Nanobody variants against a DUF493 domain-containing protein

The surface this nanobody came to cover lies on a DUF493 domain-containing protein from Verrucomicrobiota. It runs from the N-terminal tail through a short helix and loop into a strand, and takes in part of a later helix and the C-terminal strand.

Target sequence: MRELNQDELDQLFPAECHFKVICKDREGMEKDLNQSLEDIGLTGIVFQPRGRSAKGTYITFDLSMVVESHERMRAMDEAIRAVEGVRMLL

Starting nanobody (VHH): EVQLVESGGGLVQAGGSLRLSCAASGFTVGNYSMGWYRQAPGKQRVVVASIFSSGGTYYPDSVKGRFTISRDNAKNTVYLQMNSLKPEDTAVYYCAKITTGFRVIVHWGQGTQVTVSS

The predicted pose of the binder on its target:
Amino acid sequence: MRELNQDELDQLFPAECHFKVICKDREGMEKDLNQSLEDIGLTGIVFQPRGRSAKGTYITFDLSMVVESHERMRAMDEAIRAVEGVRMLL
Amino acid sequence: EVQLVESGGGLVQAGGSLRLSCAASGFTVGNYSMGWYRQAPGKQRVVVASIFSSGGTYYPDSVKGRFTISRDNAKNTVYLQMNSLKPEDTAVYYCAKITTGFRVIVHWGQGTQVTVSS
Repeated sequence: MRELNQDELDQLFPAECHFKVICKDREGMEKDLNQSLEDIGLTGIVFQPRGRSAKGTYITFDLSMVVESHERMRAMDEAIRAVEGVRMLL
Repeated sequence: EVQLVESGGGLVQAGGSLRLSCAASGFTVGNYSMGWYRQAPGKQRVVVASIFSSGGTYYPDSVKGRFTISRDNAKNTVYLQMNSLKPEDTAVYYCAKITTGFRVIVHWGQGTQVTVSS
């Protein structure tokens, strides 16, 4: 299994994508995640809380949607990473 | 261990039909996006059909209306029905398991040759 080059990635879209966001379990976290995607023009997005770490420090959110292009996926990655408390994107 | 085994390729006259099969093991096809891709000599591998875990499908304009992707979850198999075949459809056809998050991972089959003669 290898990373795909840009031409190969571009050929995979539109694609159904399944995103996981691991972040601080803080007040407003879900709202801020949703707002980050609204800021780049994606409305009606609903992150689904999945579970918390054993110590309650982190929470995981899931999002599944069809993404129209690799460029759009990169824009989502950038927007979500900028939200305070985001630790890992999968 | 993910394995994808394509079958059903061969030589067919223009205007004819073929059905490709992709037998999957090591995962449940209904839980993932699956696709058919093709690669003609000297060309990039390009999508010709996708079926999403939701059941939604995608086809590029070049094959829309002629190709149909489907799956049989009981047999863990994905199909590509190709109708009204043209010489331009000549290529190696690959089945793919597509895992898309912020990283994209693709498992490819070995490919099956489809040759469309005029």

Every structure and outcome here came from computation, and no affinity was measured. Residues are numbered sequentially along each chain, without an antibody numbering scheme. Each mutant was made from the working design, meaning the best nanobody up to that point, and compared with it.

1. V104I added a methyl group to a CDR3 valine. The starting design could not be placed on the target with confidence, so the valine had no contacts to assign. The mutant scored about level with the start and was not kept. Its placement was equally uncertain, leaving no structural explanation to offer.

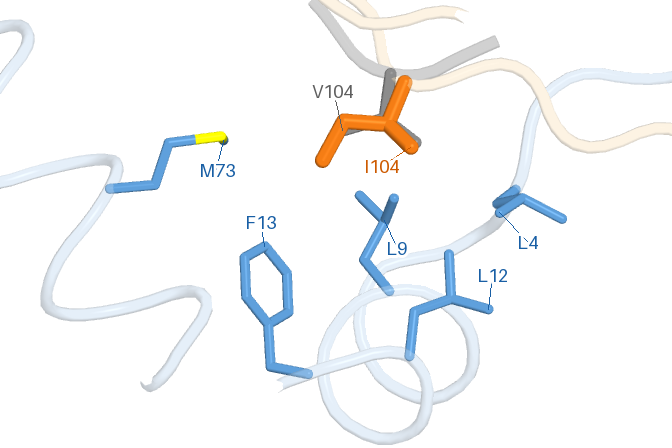
V104I near target L4, L9, L12, F13 and M73, with the old side chain in gray, the new one in orange and target residues in blue. These views use one predicted model apiece and draw its polar contacts as dashes; the description keeps to bonds found in a majority of the models.

2. F102W replaced a CDR3 phenylalanine, also without defined contacts, with tryptophan. This mutant was predicted to bind more tightly and became the working design. The complex now had a credible pose, with W102 lying against target F19, M76, D77, I80, L89 and L90 and hydrogen bonding to the backbone of K20 and L90. An indole offers more surface than a phenyl ring, plus an NH donor, which probably suited a greasy pocket edged by backbone groups.

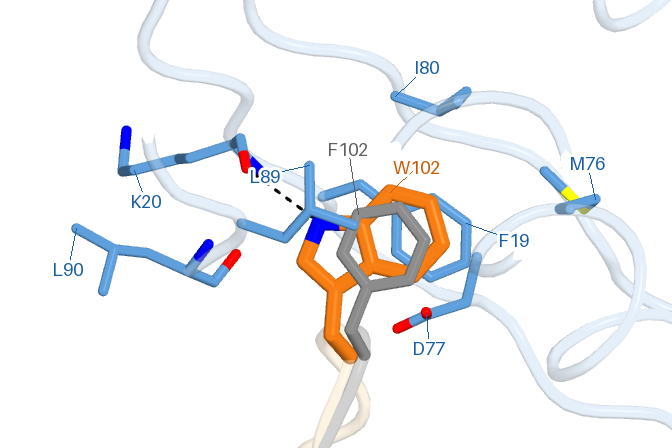
F102W among target F19, K20, M76, D77, I80, L89 and L90.

3. S33V put valine in place of a CDR1 serine that hydrogen bonded to target E16. It scored below the working design, and the nanobody no longer docked convincingly. Valine is branched and lacks a hydroxyl, so either crowding or the missing polar group could have been responsible.

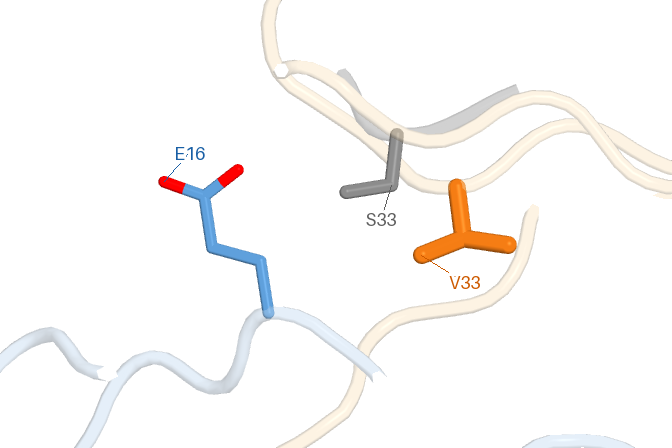
S33V beside target E16.

4. V104Y brought tyrosine to a CDR3 site where valine now rested against target L9, L12 and M73. The mutation was expected to reduce affinity, and no reliable pose emerged. A long ring with a polar tip may have fitted poorly on a hydrophobic patch that accommodated a compact aliphatic group.

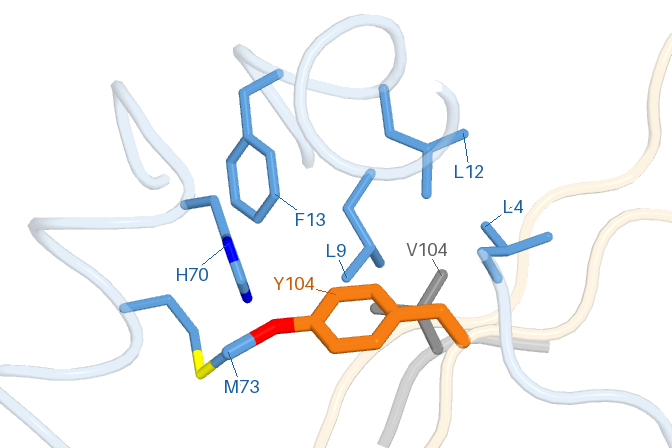
V104Y with target L4, L9, L12, F13, H70 and M73.

5. S33K exchanged the CDR1 serine, and its hydrogen bond to target E16, for lysine. The mutant was predicted to bind far more weakly and could not be placed with confidence. Lysine can pair with glutamate in principle, but a nearby opposite charge helps only if the side chain fits, and this one was probably too long.

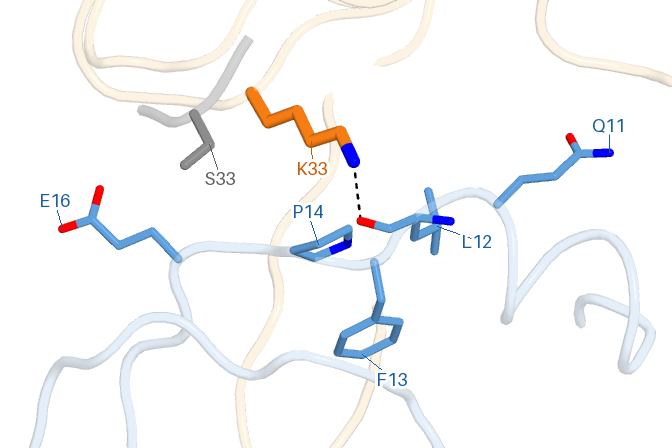
S33K with target Q11, L12, F13, P14 and E16.

6. S53H changed a CDR2 serine that held target E16 through both a backbone and a side-chain hydrogen bond. Predicted binding was essentially unchanged, so serine stayed. H53 retained only the backbone bond, which suggested that the serine hydroxyl contributed little.

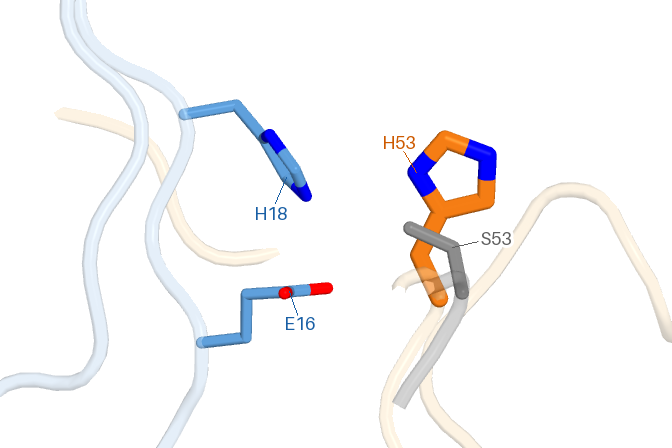
S53H next to target E16 and H18.

7. G101A added a methyl group to a CDR3 glycine that grazed target H18, F19 and M73. The mutation was predicted to diminish binding and left the pose uncertain. There may have been little room beside the nanobody's W102, or the loop may have needed a backbone shape that glycine adopts most easily.

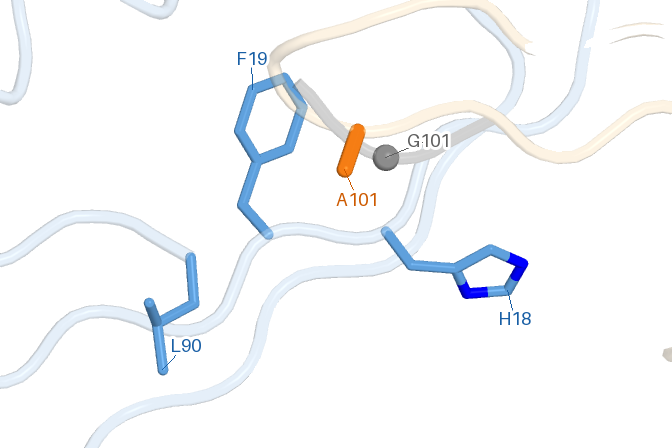
G101A near target H18, F19 and L90.

8. Y58N swapped a CDR2 tyrosine, which lay against target P14, for the smaller asparagine. The mutant scored above the working design and replaced it. N58 only brushed target L12, F13 and P14, but the surrounding interface shifted. Nanobody V47 picked up target Q11 and nanobody I98 met target L12, while the nanobody's Y37 and V106 left that leucine and its F52 left target V66. Framework R45 also came near the like-charged target R2. Removing the ring may have let the nanobody settle into a better overall fit despite those costs.

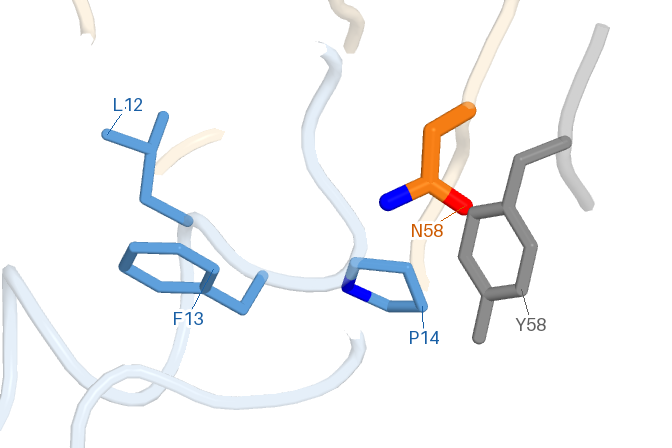
Y58N alongside target L12, F13 and P14.

9. G101Y placed a large aromatic side chain on the CDR3 glycine that lightly touched target H18, F19 and M73. It scored far below the working design, with no dependable pose. The penalty exceeded that for alanine, as would be expected if space here was tight.

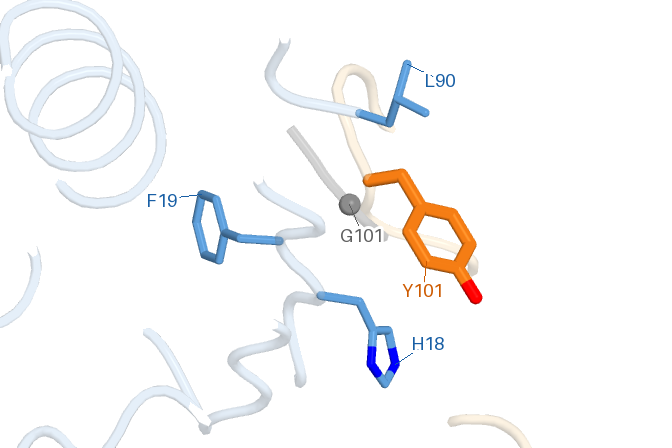
G101Y with target H18, F19 and L90.

10. G101M put flexible, unbranched methionine at the same glycine, just within reach of target H18, F19 and M73. This was expected to reduce affinity sharply, and the docking was again unresolved. Flexibility apparently could not make up for bulk at a position where even a methyl group carried a cost.

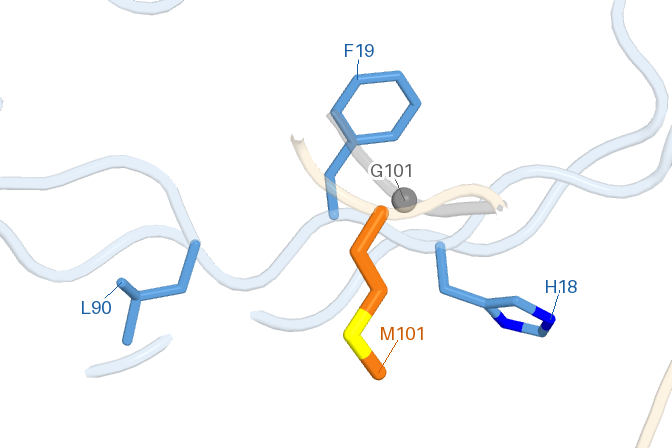
G101M beside target H18, F19 and L90.

11. S53Q lengthened the CDR2 serine that hydrogen bonded to target E16 into a glutamine. The mutation was predicted to boost binding greatly and was carried forward. Q53 kept the backbone bond to E16 and gave up the side-chain one, instead lying against target H18 and hydrogen bonding to it. Elsewhere, framework Q44 lost a hydrogen bond to target D7. Glutamine's reach and flexibility probably let it engage H18 as neither serine nor histidine had.

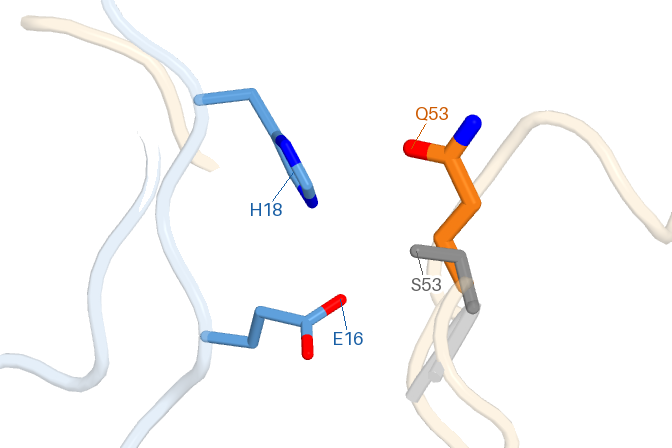
S53Q with target E16 and H18.

12. W102Q substituted glutamine for the CDR3 tryptophan, which by now contacted target F19, V21, M76, D77, I80, L89 and L90 and bonded to the backbone of K20 and L90. The mutant was predicted to bind much more weakly. Q102 merely skimmed target R74, R81 and L90, although nanobody F52 regained target V66. Glutamine can also donate hydrogen bonds, so a donor was evidently not enough without a large ring to fill the pocket.

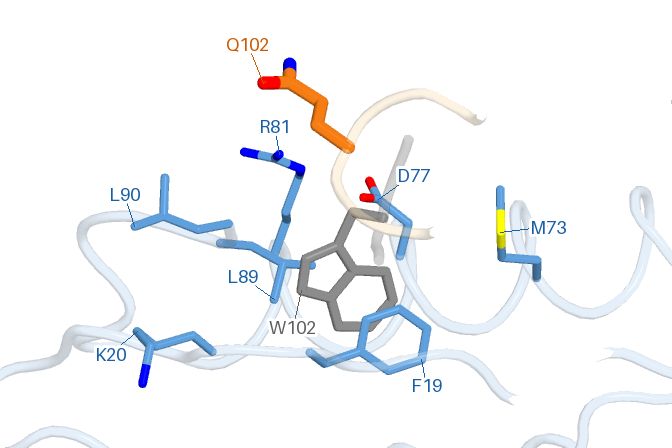
W102Q among target F19, K20, M73, D77, R81, L89 and L90.

13. S33H introduced histidine at the CDR1 serine, which in this working design made only slight contact with target E16. The mutant scored below the working design. H33 and nanobody V104 both met target L12, but Q53 lost its hydrogen bond to target H18 and framework W108 came away from target R2. With valine and lysine also disfavored, small size seemed to be what mattered at position 33.

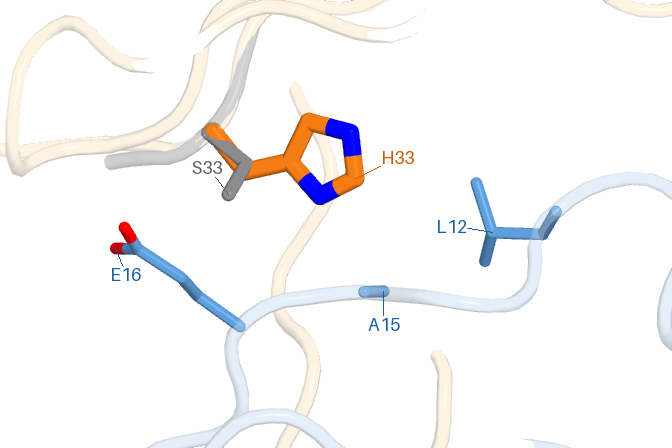
S33H near target L12, A15 and E16.

14. S54H altered a CDR2 serine that made backbone and side-chain hydrogen bonds to target E16. The mutation was predicted to diminish binding severely. H54 hardly reached E16, and its neighbors suffered too: nanobody F52 lost contact with that glutamate, and Q53 lost both its backbone bond to it and its packing against target H18. The ring probably pushed this part of CDR2 off the target strand.

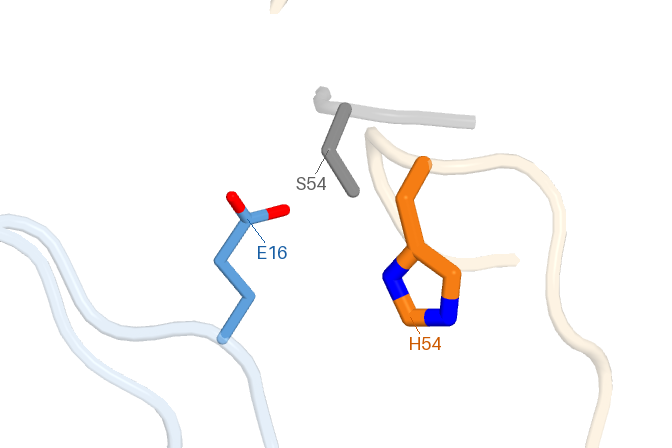
S54H next to target E16.

15. N58F put phenylalanine in place of the CDR2 asparagine, which now hydrogen bonded to the backbone of target P14. It scored far below the working design. F58 leaned on P14 as tyrosine had, and much of the earlier shift reversed. Nanobody Y37 and V104 met target L12 and F52 met target V66, while V47 and I98 lost target Q11 and L12, respectively, and R45 moved away from target R2. Since both aromatics gave a similar arrangement, the ring was a likelier liability than tyrosine's hydroxyl.

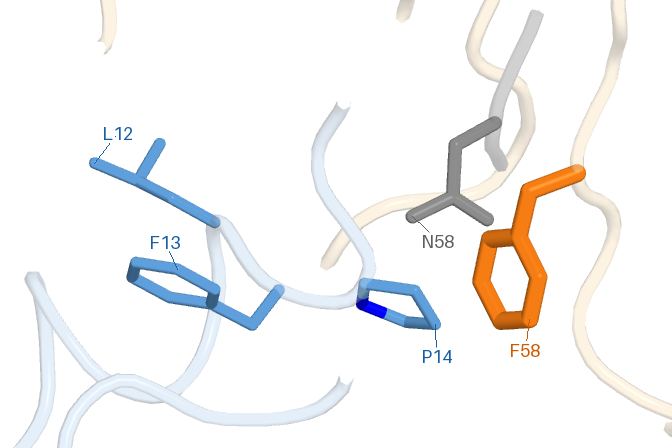
N58F with target L12, F13 and P14.

16. H107W enlarged a CDR3 histidine that rested on target M1. Expected affinity stayed about the same, and histidine was retained. W107 made the same contact, and framework R45 no longer sat close to target R2. The end of a chain is often exposed and mobile, which may be why either ring served.

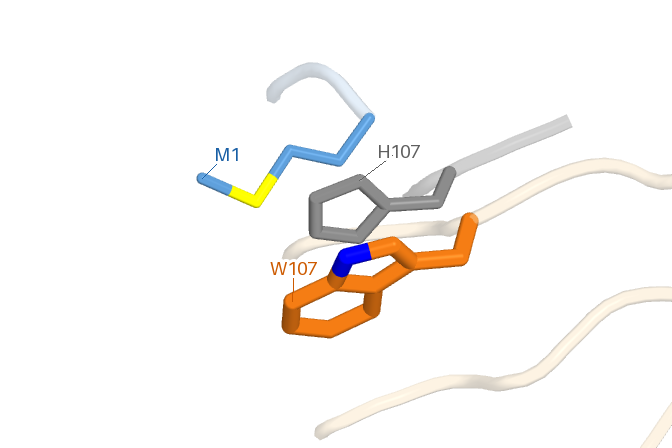
H107W beside target M1.

17. T100D placed aspartate at a CDR3 threonine that hydrogen bonded to the backbone of target E16, touched C17 and paired backbone to backbone with H18. The mutation was expected to reduce affinity greatly, and no trustworthy pose remained. Aspartate normally cannot donate a side-chain hydrogen bond as threonine does, and burying its charge against the strand was probably costly.

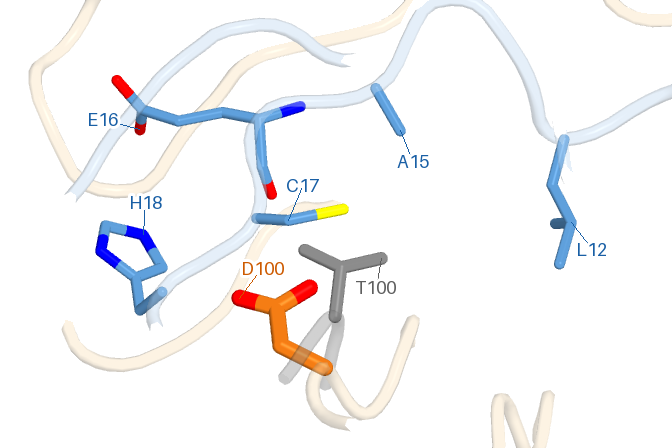
T100D with target L12, A15, E16, C17 and H18.

18. F52H gave CDR2 a smaller, more polar ring where phenylalanine covered target A15 and E16. The mutant was predicted to bind far more weakly. H52 kept only a glancing contact with E16, and neighboring Q53 lost its backbone bond to target E16 and its hold on H18, though nanobody V104 gained target L12. The phenyl ring likely seated the loop so that those polar contacts could form.

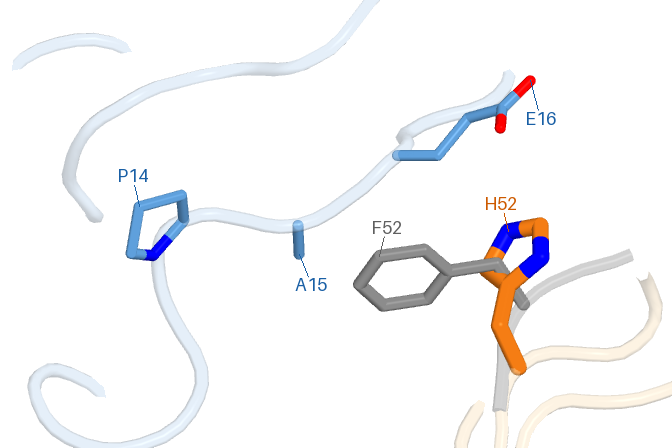
F52H near target P14, A15 and E16.

19. T100W put tryptophan at the CDR3 threonine that lay along target E16, C17 and H18. The mutant scored far below the working design and could not be docked with confidence. The indole was probably too large for a place where two backbones met, and like aspartate it lacked threonine's hydroxyl.

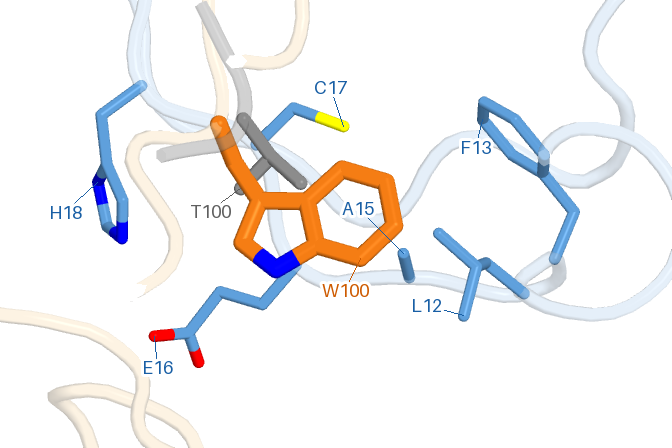
T100W with target L12, F13, A15, E16, C17 and H18.

The best design in the series was mutant 11, which carried F102W, Y58N and S53Q. It was predicted to bind far more tightly than the start, although confidence in its modelled interface was only moderate.

Final nanobody: EVQLVESGGGLVQAGGSLRLSCAASGFTVGNYSMGWYRQAPGKQRVVVASIFQSGGTNYPDSVKGRFTISRDNAKNTVYLQMNSLKPEDTAVYYCAKITTGWRVIVHWGQGTQVTVSS

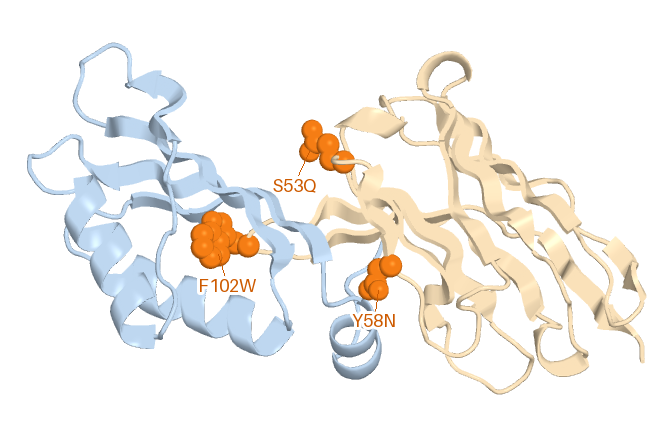
The whole final complex, with the target in pale blue, the nanobody in pale orange and the side chains that differ from the start as orange spheres.

Against this target, the predictions favored a binder that filled the hydrophobic pocket and followed the adjacent strand closely. In CDR3, that meant tryptophan at 102 for the pocket around target F19, V21, M76, I80, L89 and L90, glycine at 101, and threonine at 100 to hydrogen bond with the strand's backbone. Compact valine at 104 suited the patch at target L9 and F13, with isoleucine tested only before a pose was established. Position 107, against target M1, accepted either histidine or tryptophan.

In CDR2, the favored residues were phenylalanine at 52 over target A15 and E16, glutamine at 53 to reach target H18, serine at 54 to bond with target E16, and asparagine at 58 for the backbone of target P14. The predictions argued against enlarging nanobody positions 33, 54 or 101, placing aromatic rings at 58 or 104, putting an acidic or bulky residue at 100, and trading the rings at 52 or 102 for smaller, more polar side chains.